Researcher: What surface does this nanobody cover?

Modeller: A mostly helical patch, with adjoining loops, on a putative PIN-family toxin from an archaeal toxin-antitoxin system. All structures and binding outcomes here are computed, with no experiment behind them.

Researcher: The target sequence is: MKVVLDTNVLISAFLWSGKPAEVMRQVEVGRVKMYLSQDILEEIEVVLEKDKLKTPIAASGQSVRLVMNKIYSMAHVVSPTAKTSRVKEDPDDDKFLDCAVECKADYIVSGDRHLLKLEEYQRIKIITASQFLKLIKG

The starting nanobody is: EVQLVESGGGLVQAGGSLRLSCAASGSSVSTNPVGWYRQAPGKQRVVVASIFSIFLIFYSNSVKGRFTISRDNAKNTVYLQMNSLKPEDTAVYYCWLWRPSGDDYWGQGTQVTVSS

Predicted complex (target, then binder):
Amino acid sequence: MKVVLDTNVLISAFLWSGKPAEVMRQVEVGRVKMYLSQDILEEIEVVLEKDKLKTPIAASGQSVRLVMNKIYSMAHVVSPTAKTSRVKEDPDDDKFLDCAVECKADYIVSGDRHLLKLEEYQRIKIITASQFLKLIKG
Amino acid sequence: EVQLVESGGGLVQAGGSLRLSCAASGSSVSTNPVGWYRQAPGKQRVVVASIFSIFLIFYSNSVKGRFTISRDNAKNTVYLQMNSLKPEDTAVYYCWLWRPSGDDYWGQGTQVTVSS
């Protein structure tokens, strides 16, 4: 089973222990394969470098680099060859579609209203972390 | 209101062990980043160990292999198991919890004294 996580779901999985972290546990044990692109990795780093996250991360002995290294170690990195212009309200979300198409993902796991509104793109289903966990439980 | 209450400190001989506990109320240790810091006399408070999630666990180089941070979700409690204690581990140890709001919380501290 192949998935792409949006930036916020992935960051939440590493910083907080909730539904996103449970999805990542399935990646760690090998039940789920997570895919990322360089564009997604760059967005993750930009968000982590914001002071409200960076400062507590650094103070606790972690670092943005260590978090990025851990993310990279758990992901399959792909290079999309096509660019999508599908999410007009937020063109930055097209990177998740591009990645998912390139790796032939089964799911995009997101909390973003604009992505979720699509429901499906080229047989790729767009669902929440809660919905994904219910699916793989059964 | 979030409150953190440390216990388990004391006087111990070098080579000995202690287990610190931090009981939390008003917030969950299972969902939020938690950690232990220490402040030796005349020095700044520094991180000893932290857990953000099962994927991000940190130990400072001075305690790696000797100390273990853990949490018991049912008791909403964070632990620091300290083995092979050295005189340089002497400090006040503080529990820490970080909320998504950006606010962090500290316990009152518990003294650990390691005699040679």

How do they meet?

Modeller: Numbering runs sequentially along each chain, not by an antibody scheme, and residues are the binder's unless I mark them as the target's. CDR1 lies against target W16 and S17. CDR2 covers target F14, L15 and nearby helices, while W98 in CDR3 meets target W16, L53 and P56. Framework residues Y37, V47 and R71 reach target A59, S60 and S17, respectively.

Researcher: What do T31G, P33G and F52L do in the first round?

Modeller: Predicted affinity increases, and this becomes the working design. In CDR1, position 31 loses its backbone hydrogen bond to target S17, and position 33 leaves target W16. In CDR2, the smaller L52 keeps target I57 and S60 but gives up target L15 and Q62. These losses don't explain the gain, and no single substitution can take the credit.

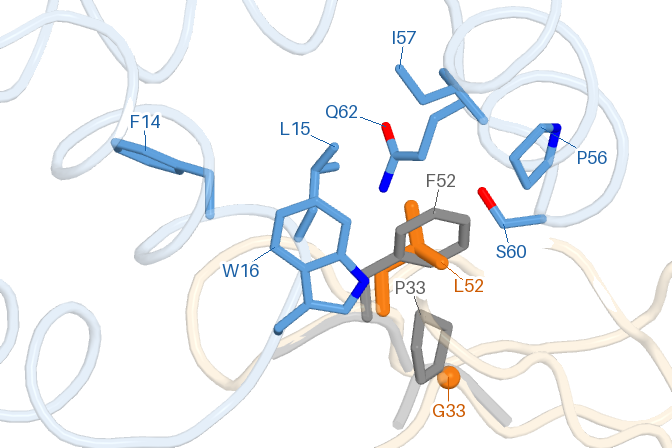
F52L and P33G near target L15, W16, I57 and S60, with old side chains gray, new ones orange and target residues blue. These views use one predicted model apiece and draw its polar contacts as dashes; only those that persist from model to model count as bonds in the text.

Researcher: What about G31V, L56Y and P100Y?

Modeller: That variant ranks far lower and is dropped. L56 in CDR2 had rested against target F14, V67 and K70, P100 in CDR3 against target W16, and G31 had only grazed the surface. The variant can't be placed reliably, so its contacts are unknown. Tyrosine may be too bulky at 56, but any of the three could be responsible.

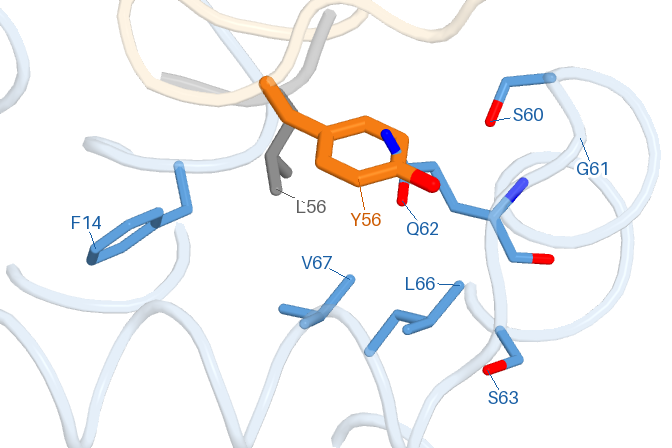
L56Y laid onto the earlier design's pose, near target F14, Q62 and V67.

Researcher: And D104I in CDR3?

Modeller: It is a far better predicted binder and is carried forward. Neither side chain holds a steady target contact here. Elsewhere, L56 gains target Q62 and W98 regains target L53, while L52 loses target I57. Replacing a charge with a hydrophobic group might settle CDR3, though direct contacts don't account for the gain.

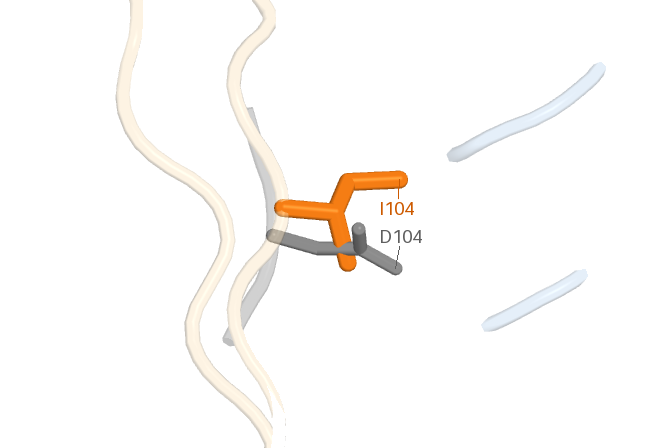
D104I, with no target residue close enough to be drawn.

Researcher: How do G31T, I57T and F58Y fare?

Modeller: They rank about level with the working design, which stays. T31, like glycine, only brushes the loop around target W16. In CDR2, position 57 still skims target Q62, and Y58 lies on target G61 as phenylalanine did. Glycine leaves its backbone exposed, which plausibly suits either flat ring.

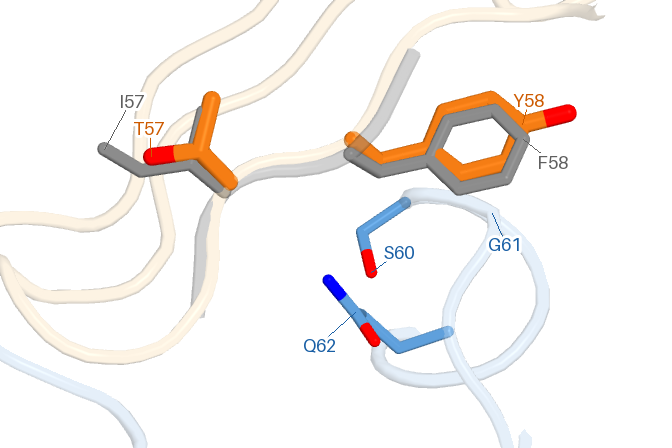
F58Y and I57T beside target S60, G61 and Q62.

Researcher: What happens with L52W?

Modeller: Predicted affinity decreases sharply, so leucine stays. Tryptophan keeps the contacts leucine now has with target L15 and S60, adding target P56 and a hydrogen bond to target S60. However, L56 loses target Q62 and K70. The large ring may make its own contacts at a neighbour's expense.

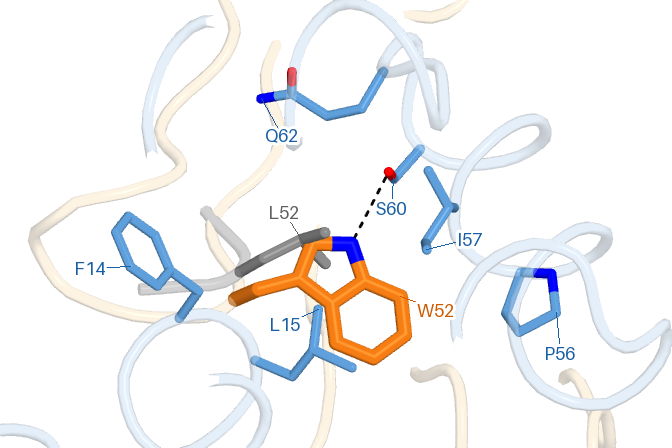
L52W among target L15, P56, S60 and Q62.

Researcher: And L52F with I57T?

Modeller: The pair underperforms badly in silico and is discarded. F52 adds target P56 and I57 to leucine's contacts, but W98 loses target L53. Binder position 57 remains marginal. Since I57T appeared earlier in a neutral combination, suspicion falls on bulk at 52, in line with the tryptophan result.

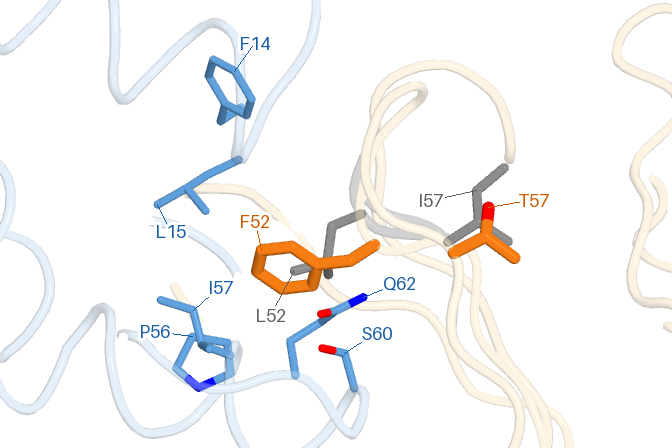
L52F and I57T near target L15, P56, I57 and Q62.

Researcher: What comes of G31T with F58L?

Modeller: A much poorer predicted binder, so neither is kept. T31 again just brushes target W16 and S17. L58 keeps target G61 and adds target Q62, which L56 loses. G31T was tolerated when 58 was tyrosine, suggesting that the missing aromatic ring matters, although F58L is not isolated.

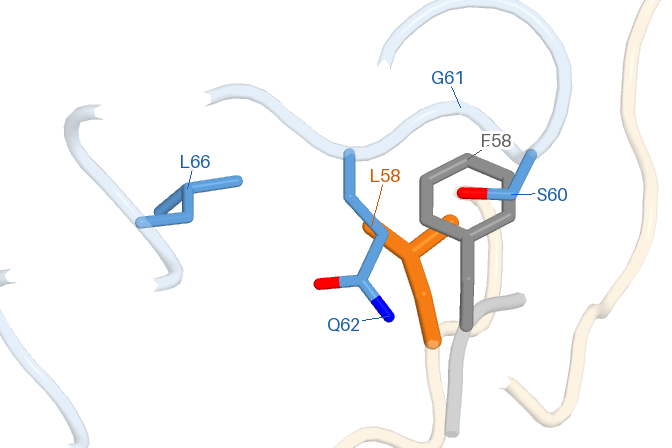
F58L beside target S60, G61, Q62 and L66.

Researcher: How does I54P in CDR2 compare?

Modeller: Predicted affinity is essentially unchanged, and isoleucine stays. I54 lightly touches target R25 and E28, and proline is similarly tentative with target S17 and R25. W98 picks up target I57. Position 54 seems peripheral enough to accept a more rigid residue.

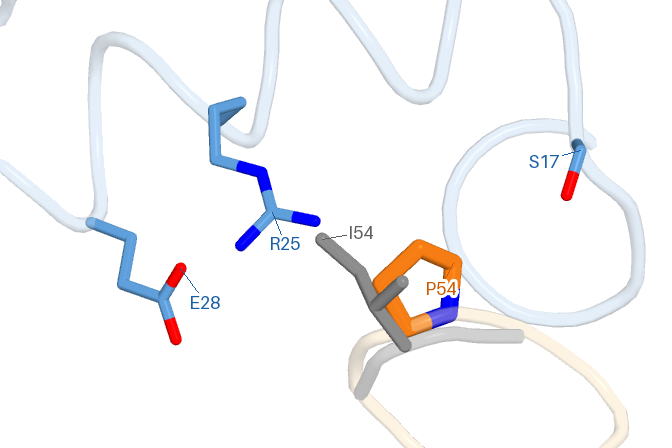
I54P near target S17, R25 and E28.

Researcher: And its neighbour, with F55D?

Modeller: That ranks far lower and is set aside. The phenyl ring had nestled among target F14, M24, E28 and M74, whereas aspartate makes no lasting contact. S53 also loses its hydrogen bond to the backbone of target F14. A short, negative side chain probably cannot fill this largely hydrophobic site, and target E28 may repel it.

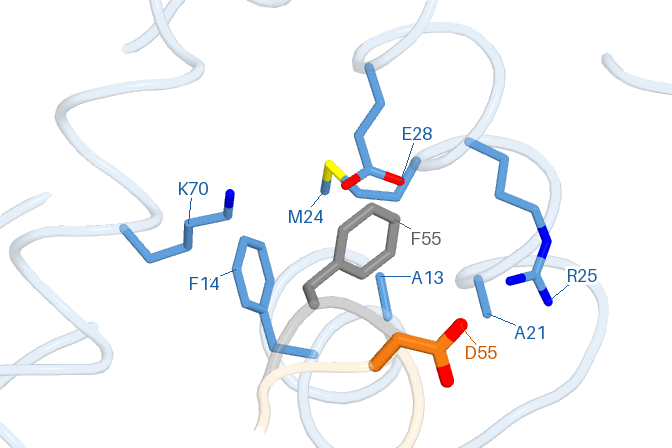
F55D among target F14, M24, E28 and K70.

Researcher: What do L52I and L56V give?

Modeller: A large decrease in predicted affinity, so both leucines remain. L52 had covered target L15 and S60, and L56 target F14, Q62, V67 and K70. No trustworthy arrangement emerges for the variant. Both replacements are hydrophobic but branch closer to the backbone, so shape may matter at either position or both.

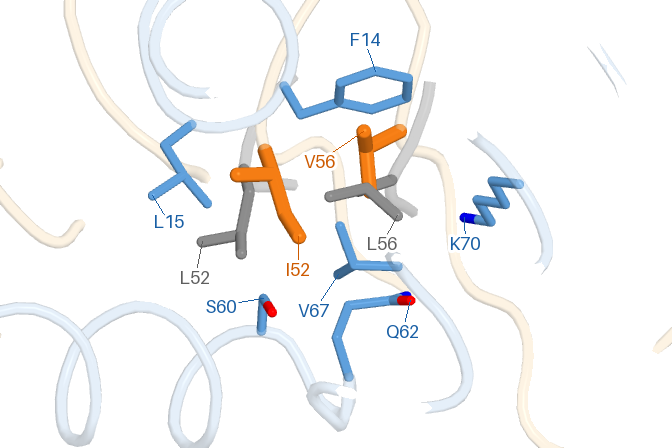
L52I and L56V with target F14, L15, S60 and V67.

Researcher: What about G102P in CDR3?

Modeller: It performs about equally in silico and isn't adopted. Glycine had no stable contact, while proline leans on target K52, and W98 adds target I57. Extra contact at this edge apparently brings little.

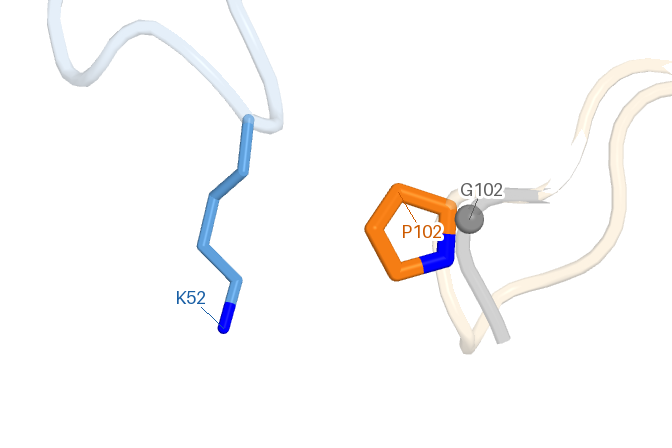
G102P beside target K52.

Researcher: And a round with L56I and W98F?

Modeller: The result is a far poorer predicted binder, leaving the working design as it was. I56 retains target F14, Q62 and K70 but misses target V67. F98 keeps target P56 while losing target W16 and L53. Both shed hydrophobic packing, so either could drive the decline.

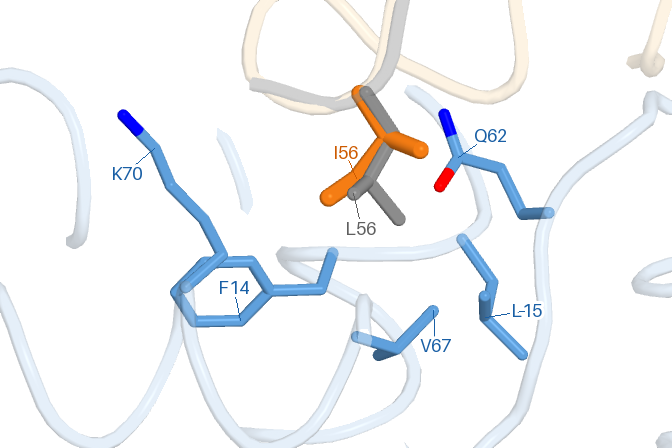
L56I among target F14, Q62, V67 and K70.

Researcher: How about N32A with R99N?

Modeller: This pair outperforms the working design in silico and replaces it. Position 32 in CDR1 and position 99 in CDR3 only graze target W16, before and after. W98 gains target I57, but that also happened in neutral rounds, so the contacts leave the improvement unexplained. The two substitutions' effects can't be separated.

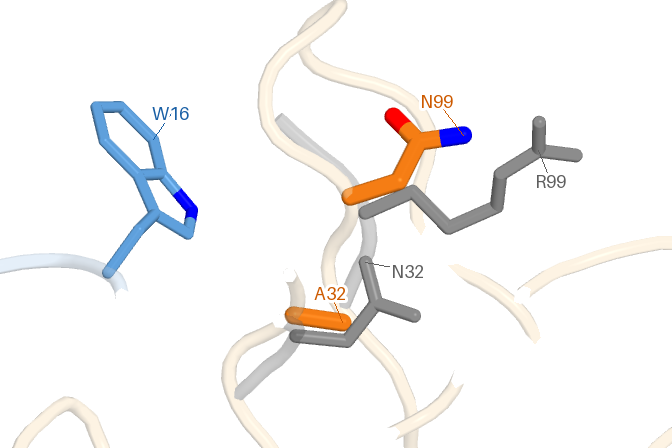
N32A and R99N near target W16.

Researcher: What follows from A32Q and F55G?

Modeller: Predicted affinity decreases steeply, and both are rejected. A32 had scarcely met target W16, whereas F55 had engaged target F14, M24, E28, K70 and M74. The variant's placement is too uncertain to read. Removing the ring is the likelier cause, given F55D, though A32Q may contribute.

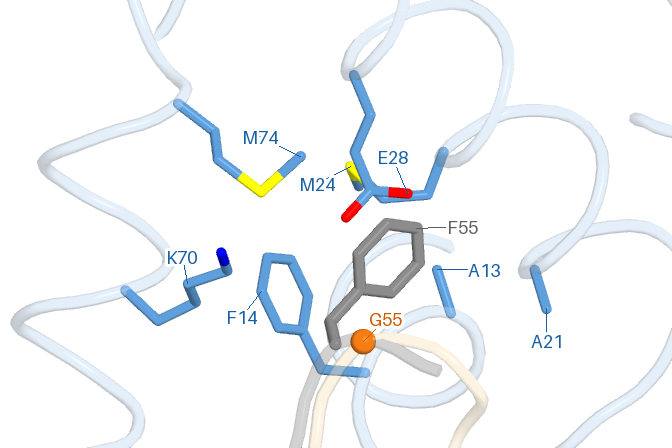
F55G with target F14, M24, E28, K70 and M74.

Researcher: And S53N in CDR2?

Modeller: It ranks lower, so serine stays. Both residues sit against target F14 and hydrogen-bond to its backbone, and asparagine adds a bond to the backbone of target A13. Fitting and burying the larger amide may cost more than that bond returns.

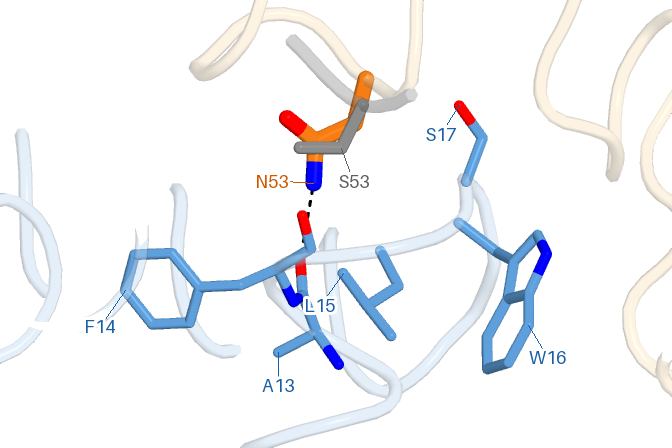
S53N beside target A13, F14 and L15.

Researcher: What does I57L do in the binder's CDR2?

Modeller: It underperforms in silico and isn't kept. Either side chain makes only glancing contact with target Q62, so the interface offers no explanation. An effect on the loop's own shape is possible.

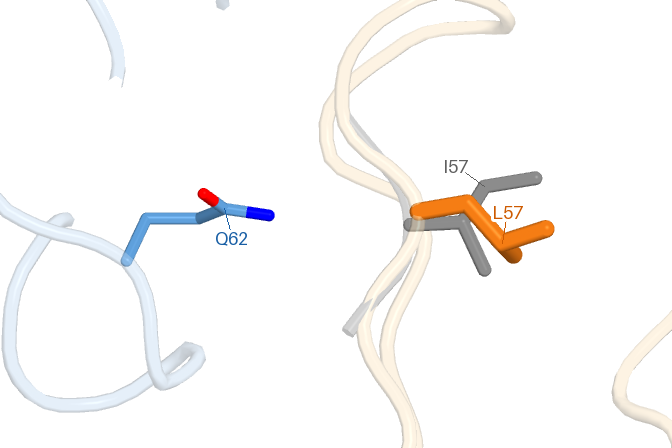
I57L near target Q62.

Researcher: And W98I?

Modeller: It ranks far lower, and tryptophan is retained. W98 had spanned target L15, W16, L53, P56 and I57, while isoleucine reaches only target W16 and P56. V47 also loses target S60, P100 loses target W16, and R71 loses its hydrogen bond to target S17. The broad indole seems to bridge a hydrophobic patch that smaller side chains cannot, which also fits the round containing W98F.

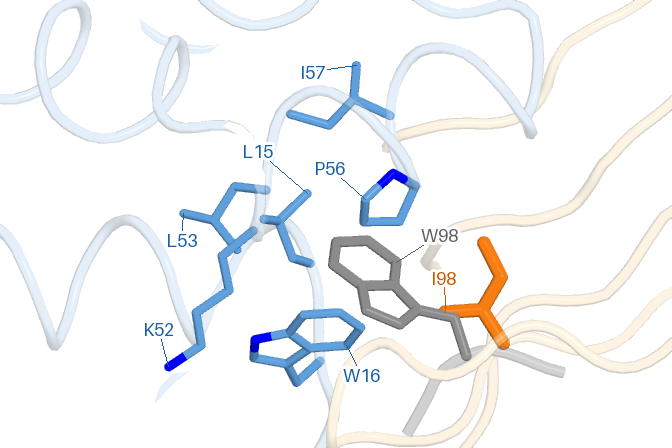
W98I among target L15, W16, L53, P56 and I57.

Researcher: Which design comes out best overall?

Modeller: The one carrying T31G, N32A, P33G, F52L, R99N and D104I. It is a far better predicted binder than the start, with a confidently modelled interface in which I104 now rests on target P56.

Its sequence is: EVQLVESGGGLVQAGGSLRLSCAASGSSVSGAGVGWYRQAPGKQRVVVASILSIFLIFYSNSVKGRFTISRDNAKNTVYLQMNSLKPEDTAVYYCWLWNPSGDIYWGQGTQVTVSS

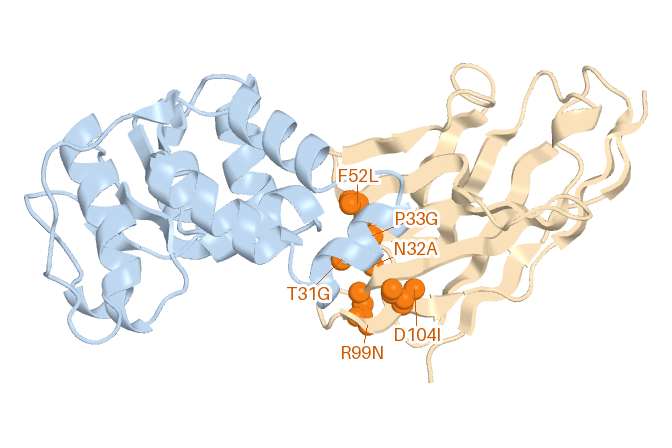
The whole final complex, with the target pale blue, the binder pale orange and side chains that differ from the start as orange spheres.

Researcher: So what does this target want from a binder?

Modeller: The predictions favor two aromatic anchors: phenylalanine at 55 against target F14, M24 and M74, and tryptophan at 98 across target L15, W16, L53 and P56. They also favor leucine at 52, a small serine at 53 bonding to the target's backbone, and isoleucine over aspartate at 104. Combined substitutions suggest, less firmly, leucine at 56 and a flat ring at 58 over target G61. Hydrogen bonds from S30, Y37, S50 and R71 complete the modelled interface, though those positions are never varied.

The predictions argue against rings at 52, a negative charge or loss of the ring at 55, and smaller side chains at 98. They also call for care with swaps between leucine and isoleucine, and with larger residues that add contacts of their own while disturbing those of their neighbours.